User: The target is dynein light chain, and the binder is a nanobody, each numbered sequentially along its chain.

Target: MADEKSTPTQATIKSADMADEMQKVAIQTAIDALEKHEIEKDIAAYIKRDFDKRYGPTWHVVVGKSFGSFCTHESGHFVYFYLGSIAILLFKAG

Starting nanobody: QVQLQESGGGLVQPGGSLRLSCAASGFSISDYNMYWVRQAPEKGLEWVSTILRLTNLTQYADSVKGRFTVSRDNAKNTLYLQMNSLKPEDAAQYYCAKRLSRGSESPDLYRGQGTQVTVSS

Backbone model:
């Protein structure tokens, strides 16, 4: 992306237990959510609903600039990544 | 009251540059994804660029990538579009815009009155 301060950059995966293809879907879904919504909870809801529909319930999503987390998730169904300065935690439990 | 006021348009030669400004009042531009859109005579509205609220990531239409840069100054509550290497096909009325309310799924935008860019060749 051509700008002097843009981060057209890829997601930064901080931690993952998830198939590569599913991680790509998570990242693209998060980008779509950011384009459609300005509020963190609406972004989280968008991603959660998309993943519930694609992969079955029950997914959980946290979106914010800074948070601690500790969660138990289904094997192969966890990703924590950044898009620019925003962190996205996405996992299946339930 | 929400207001968006665009400025900086004018006549420029092909290959020239212009910097558009969009002064916002009645809301904080840091709370919204902000957009530049344009409209040429007898054409529909065309999306040009987006700056995302939460990440400051920017997106551009393919026709302007590498030539245009969107930015914002939150302290001045002002959005900018730096337009370089201008082409005749860039001539249009340019608008800054935001969604009508935060979190709306509607594509409808609130936009200012616009500023005219003319590229003579």

All structures, and all judgments of whether binding rises, falls or holds, are computed rather than measured.

What is the expected binding outcome of N33M in the nanobody?

Expert: Probably diminished binding, so the starting design stays. In CDR1, Asn33 hydrogen-bonds to the backbone of target Leu34 and Glu35, and meets target Glu38 through both packing and its own backbone. Methionine has no amide to offer the target's backbone, which may be why the variant cannot be placed reliably.

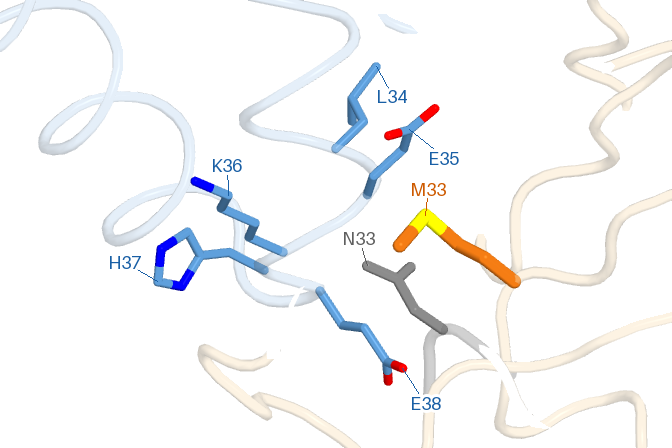
N33M, with the old side chain in gray, the new one in orange and target Leu34 through Glu38 in blue. Here and below, any dashes link polar atoms that lie close in one sampled model; the text counts only contacts that most of the models share.

User: What's the binding verdict on L52R?

Expert: Unfavorable: weaker predicted binding. Leu52 in CDR2 rests against target Leu34 and Glu35, whereas the arginine variant has no dependable binding mode. Despite the nearby glutamate, a long, charged side chain seems a poor replacement for compact hydrophobic packing.

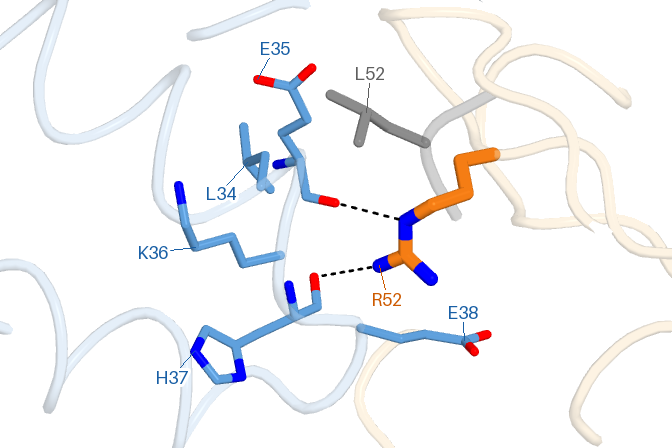
L52R beside target Leu34 through Glu38.

User: What verdict would you give N33Y?

Expert: Unfavorable; predicted binding goes down. No convincing complex emerges once the binder's Asn33 is replaced. Tyrosine can hydrogen-bond, but its hydroxyl sits beyond a large ring, probably too far out to reproduce asparagine's bonds to the backbone of target Leu34 and Glu35.

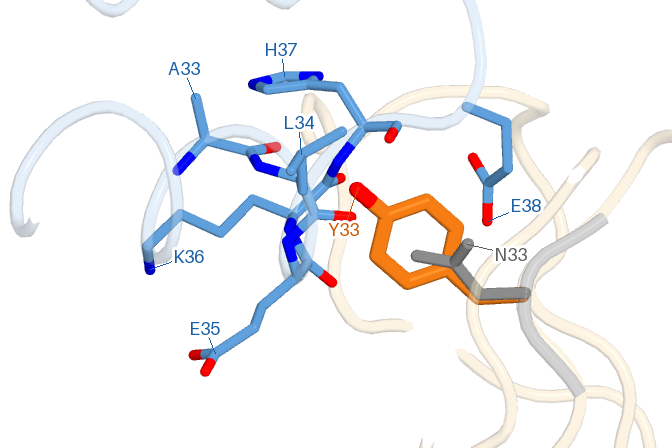
N33Y laid onto the earlier design's pose, with target Ala33 through Glu38.

User: Is Y35T favorable or unfavorable for binding?

Expert: Neither; it is predicted to be neutral and is not kept. Tyr35 in CDR1 only grazes target Glu35, and threonine makes no consistent contact. The nanobody shifts, bringing its Trp47 against target Lys5 and its Lys65 against target Ser6, with no net benefit.

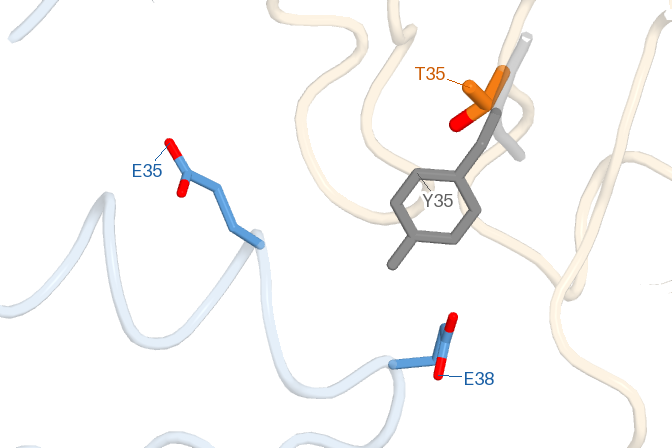
Y35T near target Glu35 and Glu38.

User: Can the S104T variant out-bind the best design so far?

Expert: No, it ties in the predictions, so the starting design stays. Ser104 in CDR3 brushes target Lys36, and threonine brushes target His37 instead. The binder's Arg99 gains a hydrogen bond to the backbone of target Glu35, but this conservative substitution at the edge of the interface appears to matter little.

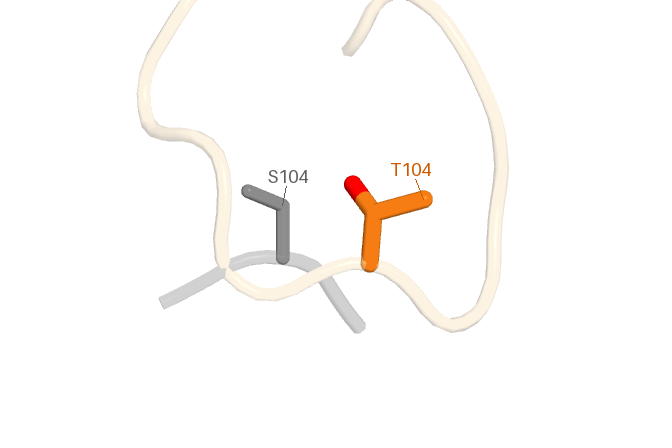
S104T, with no target residue close enough to be drawn.

User: How would you describe the impact of T55A+G103R on binding?

Expert: Positive, by prediction, and this becomes the best design so far. In CDR2, Thr55 lies against target Leu34, Leu83 and Ile86. Alanine retains only Leu34 of these but adds a backbone-to-backbone hydrogen bond with target Ser85, perhaps because a smaller side chain lets the chains approach.

In CDR3, Gly103 hardly engages the target, while arginine reaches target Ile39 and forms a salt bridge with Asp42, though it also nears the like charge of Lys41. Either substitution, or both, could supply the gain.

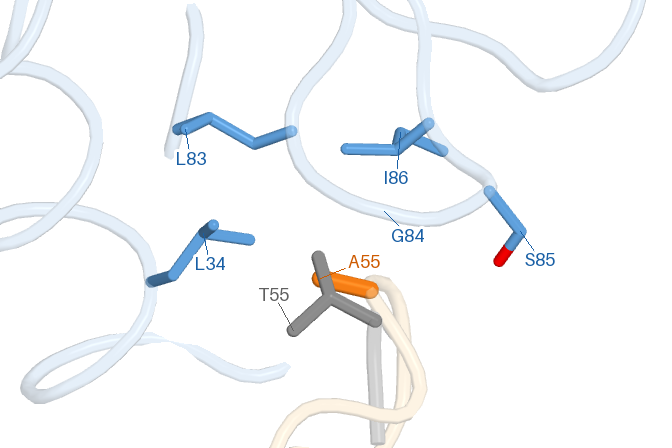
T55A with target Leu34 and Leu83 through Ile86.

User: What binding outcome is expected from Y35R?

Expert: Probably improved binding, and it is carried forward. Where the binder's Tyr35 only skims target Glu35, arginine hydrogen-bonds to that residue's backbone. The binder's Arg102 also settles against target Glu38. A flexible, positive side chain plausibly suits this acidic patch, although the new bond need not be the cause of the gain.

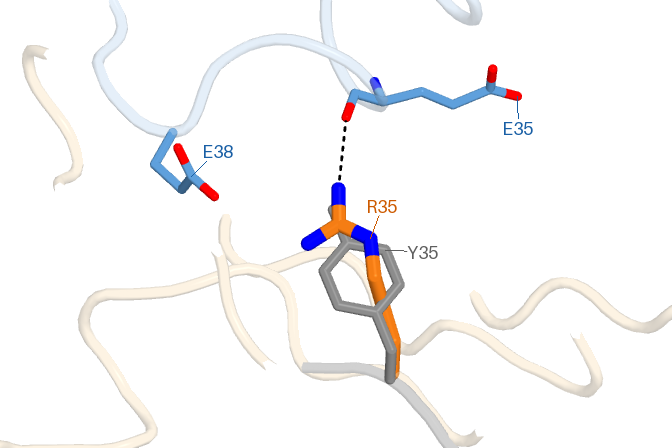
Y35R near target Glu35 and Glu38.

User: What's the binding verdict on L54E?

Expert: Unfavorable: far weaker predicted binding. Leu54 in CDR2 nestles among target Leu34, Glu40 and Ile43, while its backbone hydrogen-bonds to target Ser85. With glutamate, no trustworthy arrangement is found. The likely difficulty is putting a negative charge into a partly hydrophobic site right beside target Glu40.

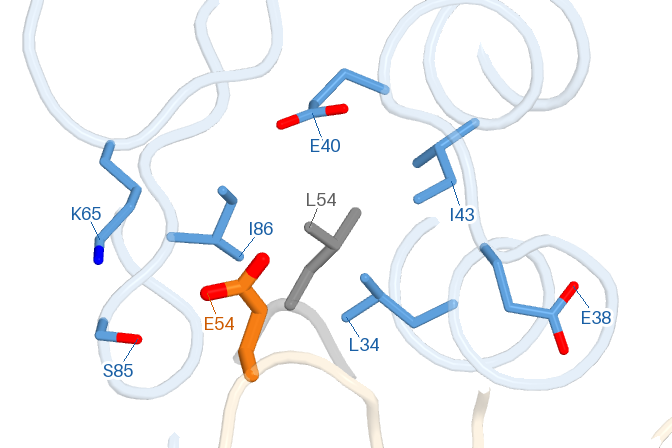
L54E laid onto the earlier design's pose, with target residues including Leu34, Glu40, Ile43 and Ser85.

User: What verdict would you give N56M+Q59Y?

Expert: Unfavorable; computed binding goes down. Both positions are in CDR2, and residue 56 has only a glancing contact with target Ser85 either way. Gln59 hydrogen-bonds to target Glu35, whereas tyrosine leans on target Ile31 and Glu35 without that bond.

The binder also loses Ala55's backbone bond with target Ser85, Leu54's contact with target Ile43 and Leu57's with target Gly84. This suggests a disturbed loop, though neither substitution can be blamed alone.

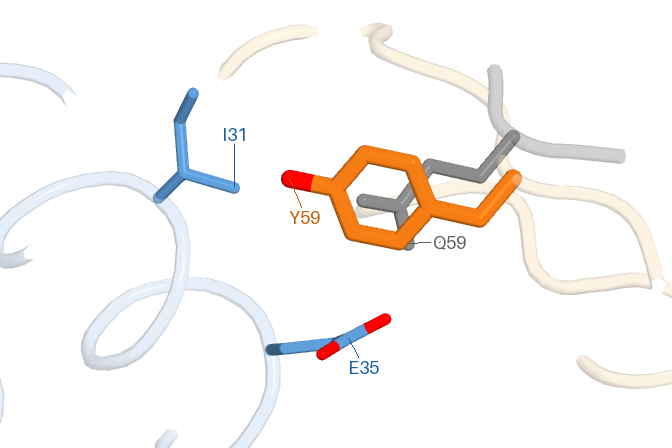
Q59Y beside target Ile31 and Glu35.

User: State whether Y32A is favorable or unfavorable for binding.

Expert: Unfavorable, as modelled. This CDR1 position makes only slight contact with target Glu38, as either tyrosine or alanine. The losses come in CDR3, where Arg99 gives up its salt bridge to target Glu38 and Arg102 no longer rests on it. The aromatic ring may help position those neighbors.

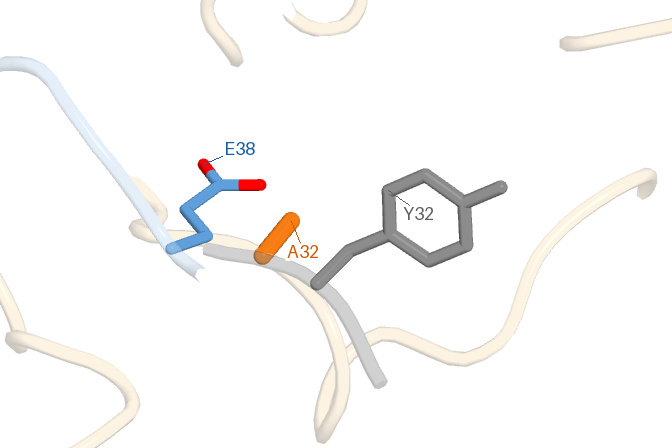
Y32A near target Glu38.

User: Can the L54I variant out-bind the best design so far?

Expert: No, it is predicted to fall short. Isoleucine keeps leucine's packing partners and adds target Glu38 and Ile86, and the binder's Arg53 gains a salt bridge with target Glu40. However, the backbone bonds from binder residues 54 and 55 to target Ser85 both disappear. Branching next to the backbone may upset an alignment worth more than the added contacts.

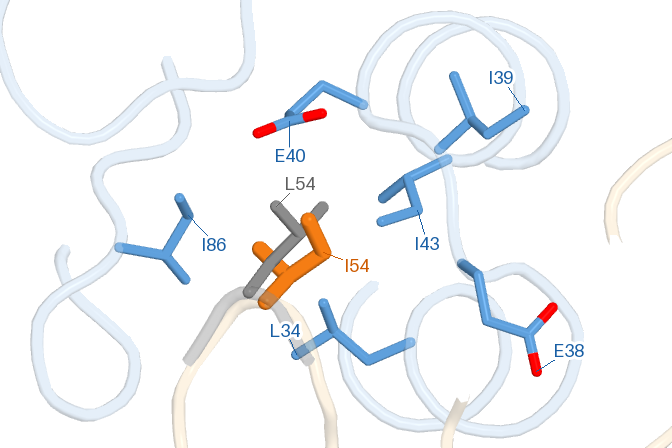
L54I among target Leu34, Glu38, Ile39, Glu40, Ile43 and Ile86.

User: How would you describe the impact of A55T+R102P?

Expert: Negative for predicted binding. Restoring the binder's Thr55 brings back packing against target Leu34, Leu83 and Ile86, but the backbone bond with Ser85 goes. In CDR3, Arg102 lies against target Glu38, while proline touches Ile39 instead, removing a positive charge and constraining the loop. The result fits a preference for alanine at 55, but proline could equally be responsible.

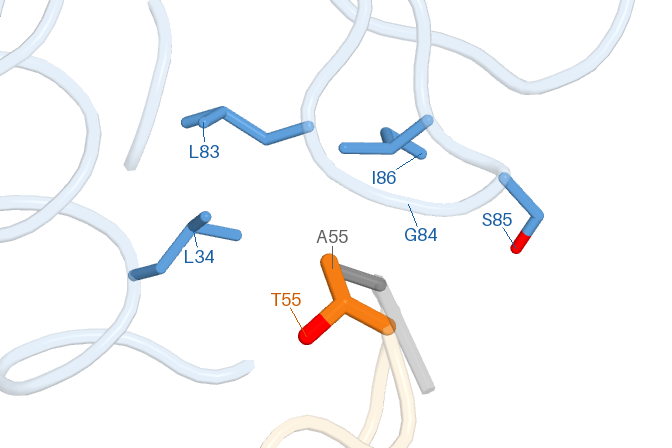
A55T with target Leu34 and Leu83 through Ile86.

User: What is the expected binding outcome of R99S?

Expert: Probably diminished binding. Arg99 in CDR3 hydrogen-bonds to the backbone of target Lys36 and forms a salt bridge with Glu38. Serine offers only a hydrogen bond to target Glu38, and the binder's Arg102 loses its contact there. Serine seems too short to span this stretch as arginine does.

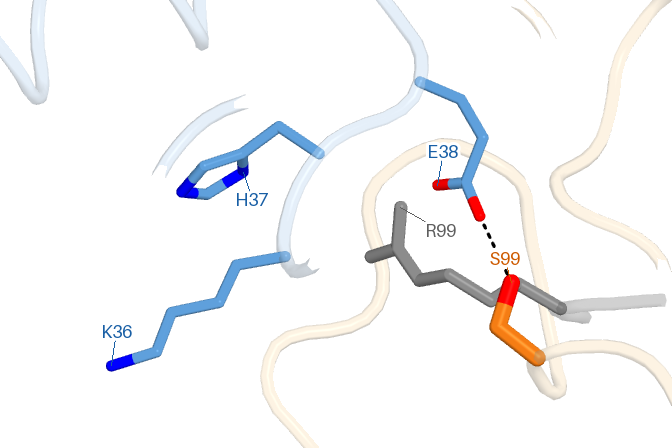
R99S beside target Lys36, His37 and Glu38.

User: What's the binding verdict on N33A?

Expert: Unfavorable: far weaker predicted binding. Alanine cannot make the side-chain bonds from the binder's Asn33 to the backbone of target Leu34 and Glu35, and the variant's placement becomes uncertain. Since methionine and tyrosine also lose, the requirement appears to be asparagine's short amide, not merely a side chain small enough to fit.

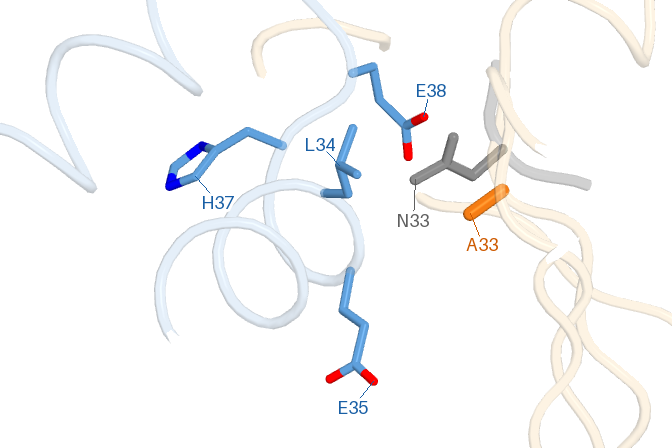
N33A with target Leu34, Glu35, His37 and Glu38.

User: What verdict would you give R53H?

Expert: Favorable; predicted binding goes up by a large margin, making this the best design so far. In CDR2, histidine preserves arginine's hydrogen bond to the backbone of target Glu38 but no longer packs against that residue. The binder's Leu54 trades target Ile43 for Ile39, its Asn33 loses the bond to target Glu35, and its Arg99 loses the salt bridge with target Glu38. A more compact side chain may seat the loop better, but these contacts do not explain so large a gain.

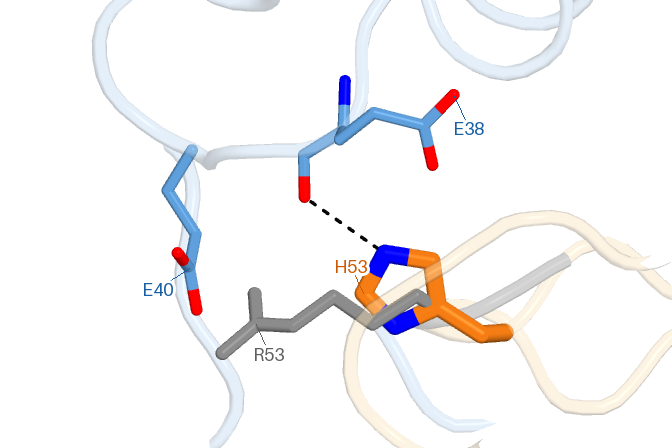
R53H near target Glu38 and Glu40.

User: Is R35L favorable or unfavorable for binding?

Expert: Neither; the prediction is neutral, so the binder keeps Arg35. Leucine loses the bond to the backbone of target Glu35 and finds no lasting partner, while the binder's His53 gains a hydrogen bond to target Glu38. Arginine's bond and charge therefore look dispensable in this setting, possibly because the new bond compensates.

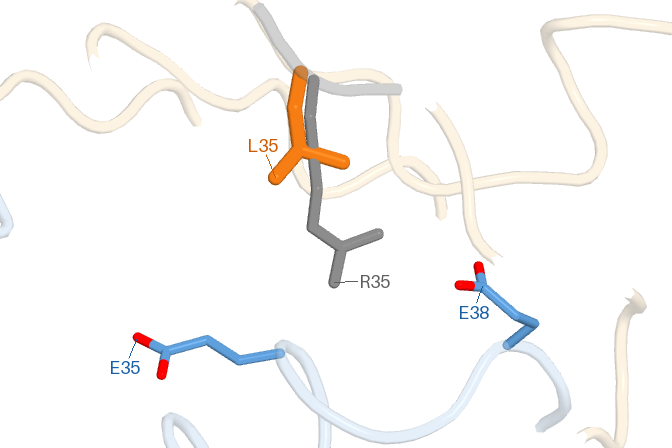
R35L near target Glu35 and Glu38.

User: Can the L54Y variant out-bind the best design so far?

Expert: No, it is predicted to fall far short. The binder's Leu54 now sits against target Ile39 and Glu40, and its backbone hydrogen-bonds to target Lys65 and Ser85. Tyrosine contacts target Leu34, Glu40, Ile43, Lys65 and Ile86 and hydrogen-bonds to Glu40, and the binder's His53 and Ala55 gain packing too. Yet residue 54 loses both backbone bonds and its contact with target Ile39, suggesting that the ring fits only by displacing the loop.

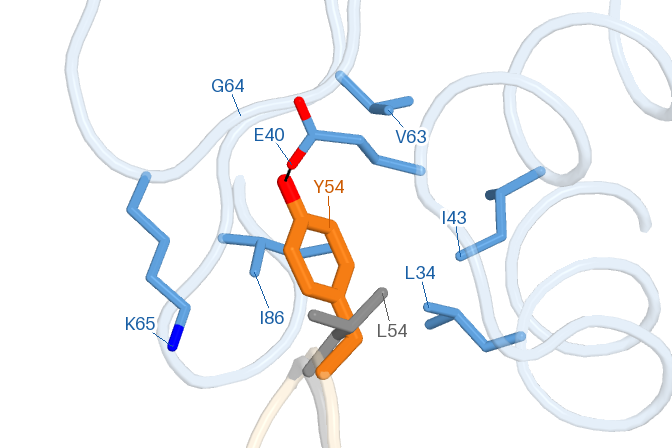
L54Y among target residues including Leu34, Glu40, Ile43, Lys65 and Ile86.

User: Which design is best overall?

Expert: The variant carrying Y35R+R53H+T55A+G103R. It is predicted to bind far better than the start, and its interface is modelled with confidence.

Its sequence: QVQLQESGGGLVQPGGSLRLSCAASGFSISDYNMRWVRQAPEKGLEWVSTILHLANLTQYADSVKGRFTVSRDNAKNTLYLQMNSLKPEDAAQYYCAKRLSRRSESPDLYRGQGTQVTVSS

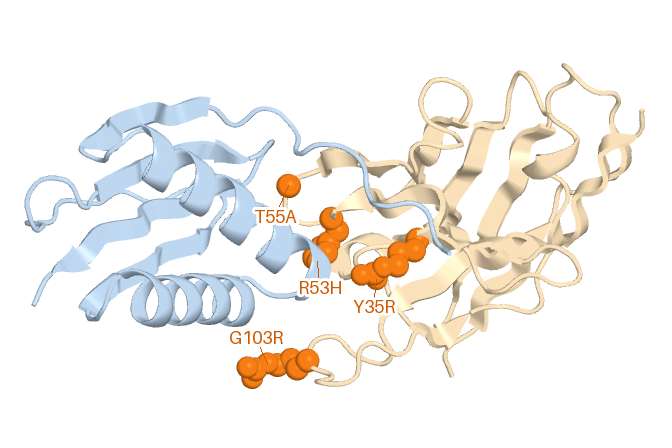
The whole final complex, with the target in pale blue, the binder in pale orange and the side chains that differ from the start as orange spheres.

User: What does this target want from a binder?

Expert: The predictions favor hydrogen bonds to the target's backbone from Leu34 to Glu38, together with a close approach to its Ser85. In CDR1, that means a short amide, Asn33, with the aromatic Tyr32 apparently in a supporting role. Binder position 35 is more tolerant: arginine improves on tyrosine, but leucine can match arginine.

In CDR2, they favor leucine at 52 and 54 for packing, and histidine over arginine at 53. A small Ala55 by target Ser85 and a polar Gln59 by target Glu35 also look suitable, though the evidence comes from paired substitutions. In CDR3, long, positive side chains suit the acidic surface: Arg99 reaches target Lys36 and Glu38, while Arg102 and Arg103, likewise varied only in pairs, engage target Glu38, Ile39 and Asp42.

The predictions argue against replacing the binder's Asn33, trimming its Tyr32 or Arg99, putting arginine at 52, or putting an acidic, beta-branched or aromatic residue at 54. They also disfavor variants that gain side-chain packing while losing CDR2's backbone bonds to target Ser85.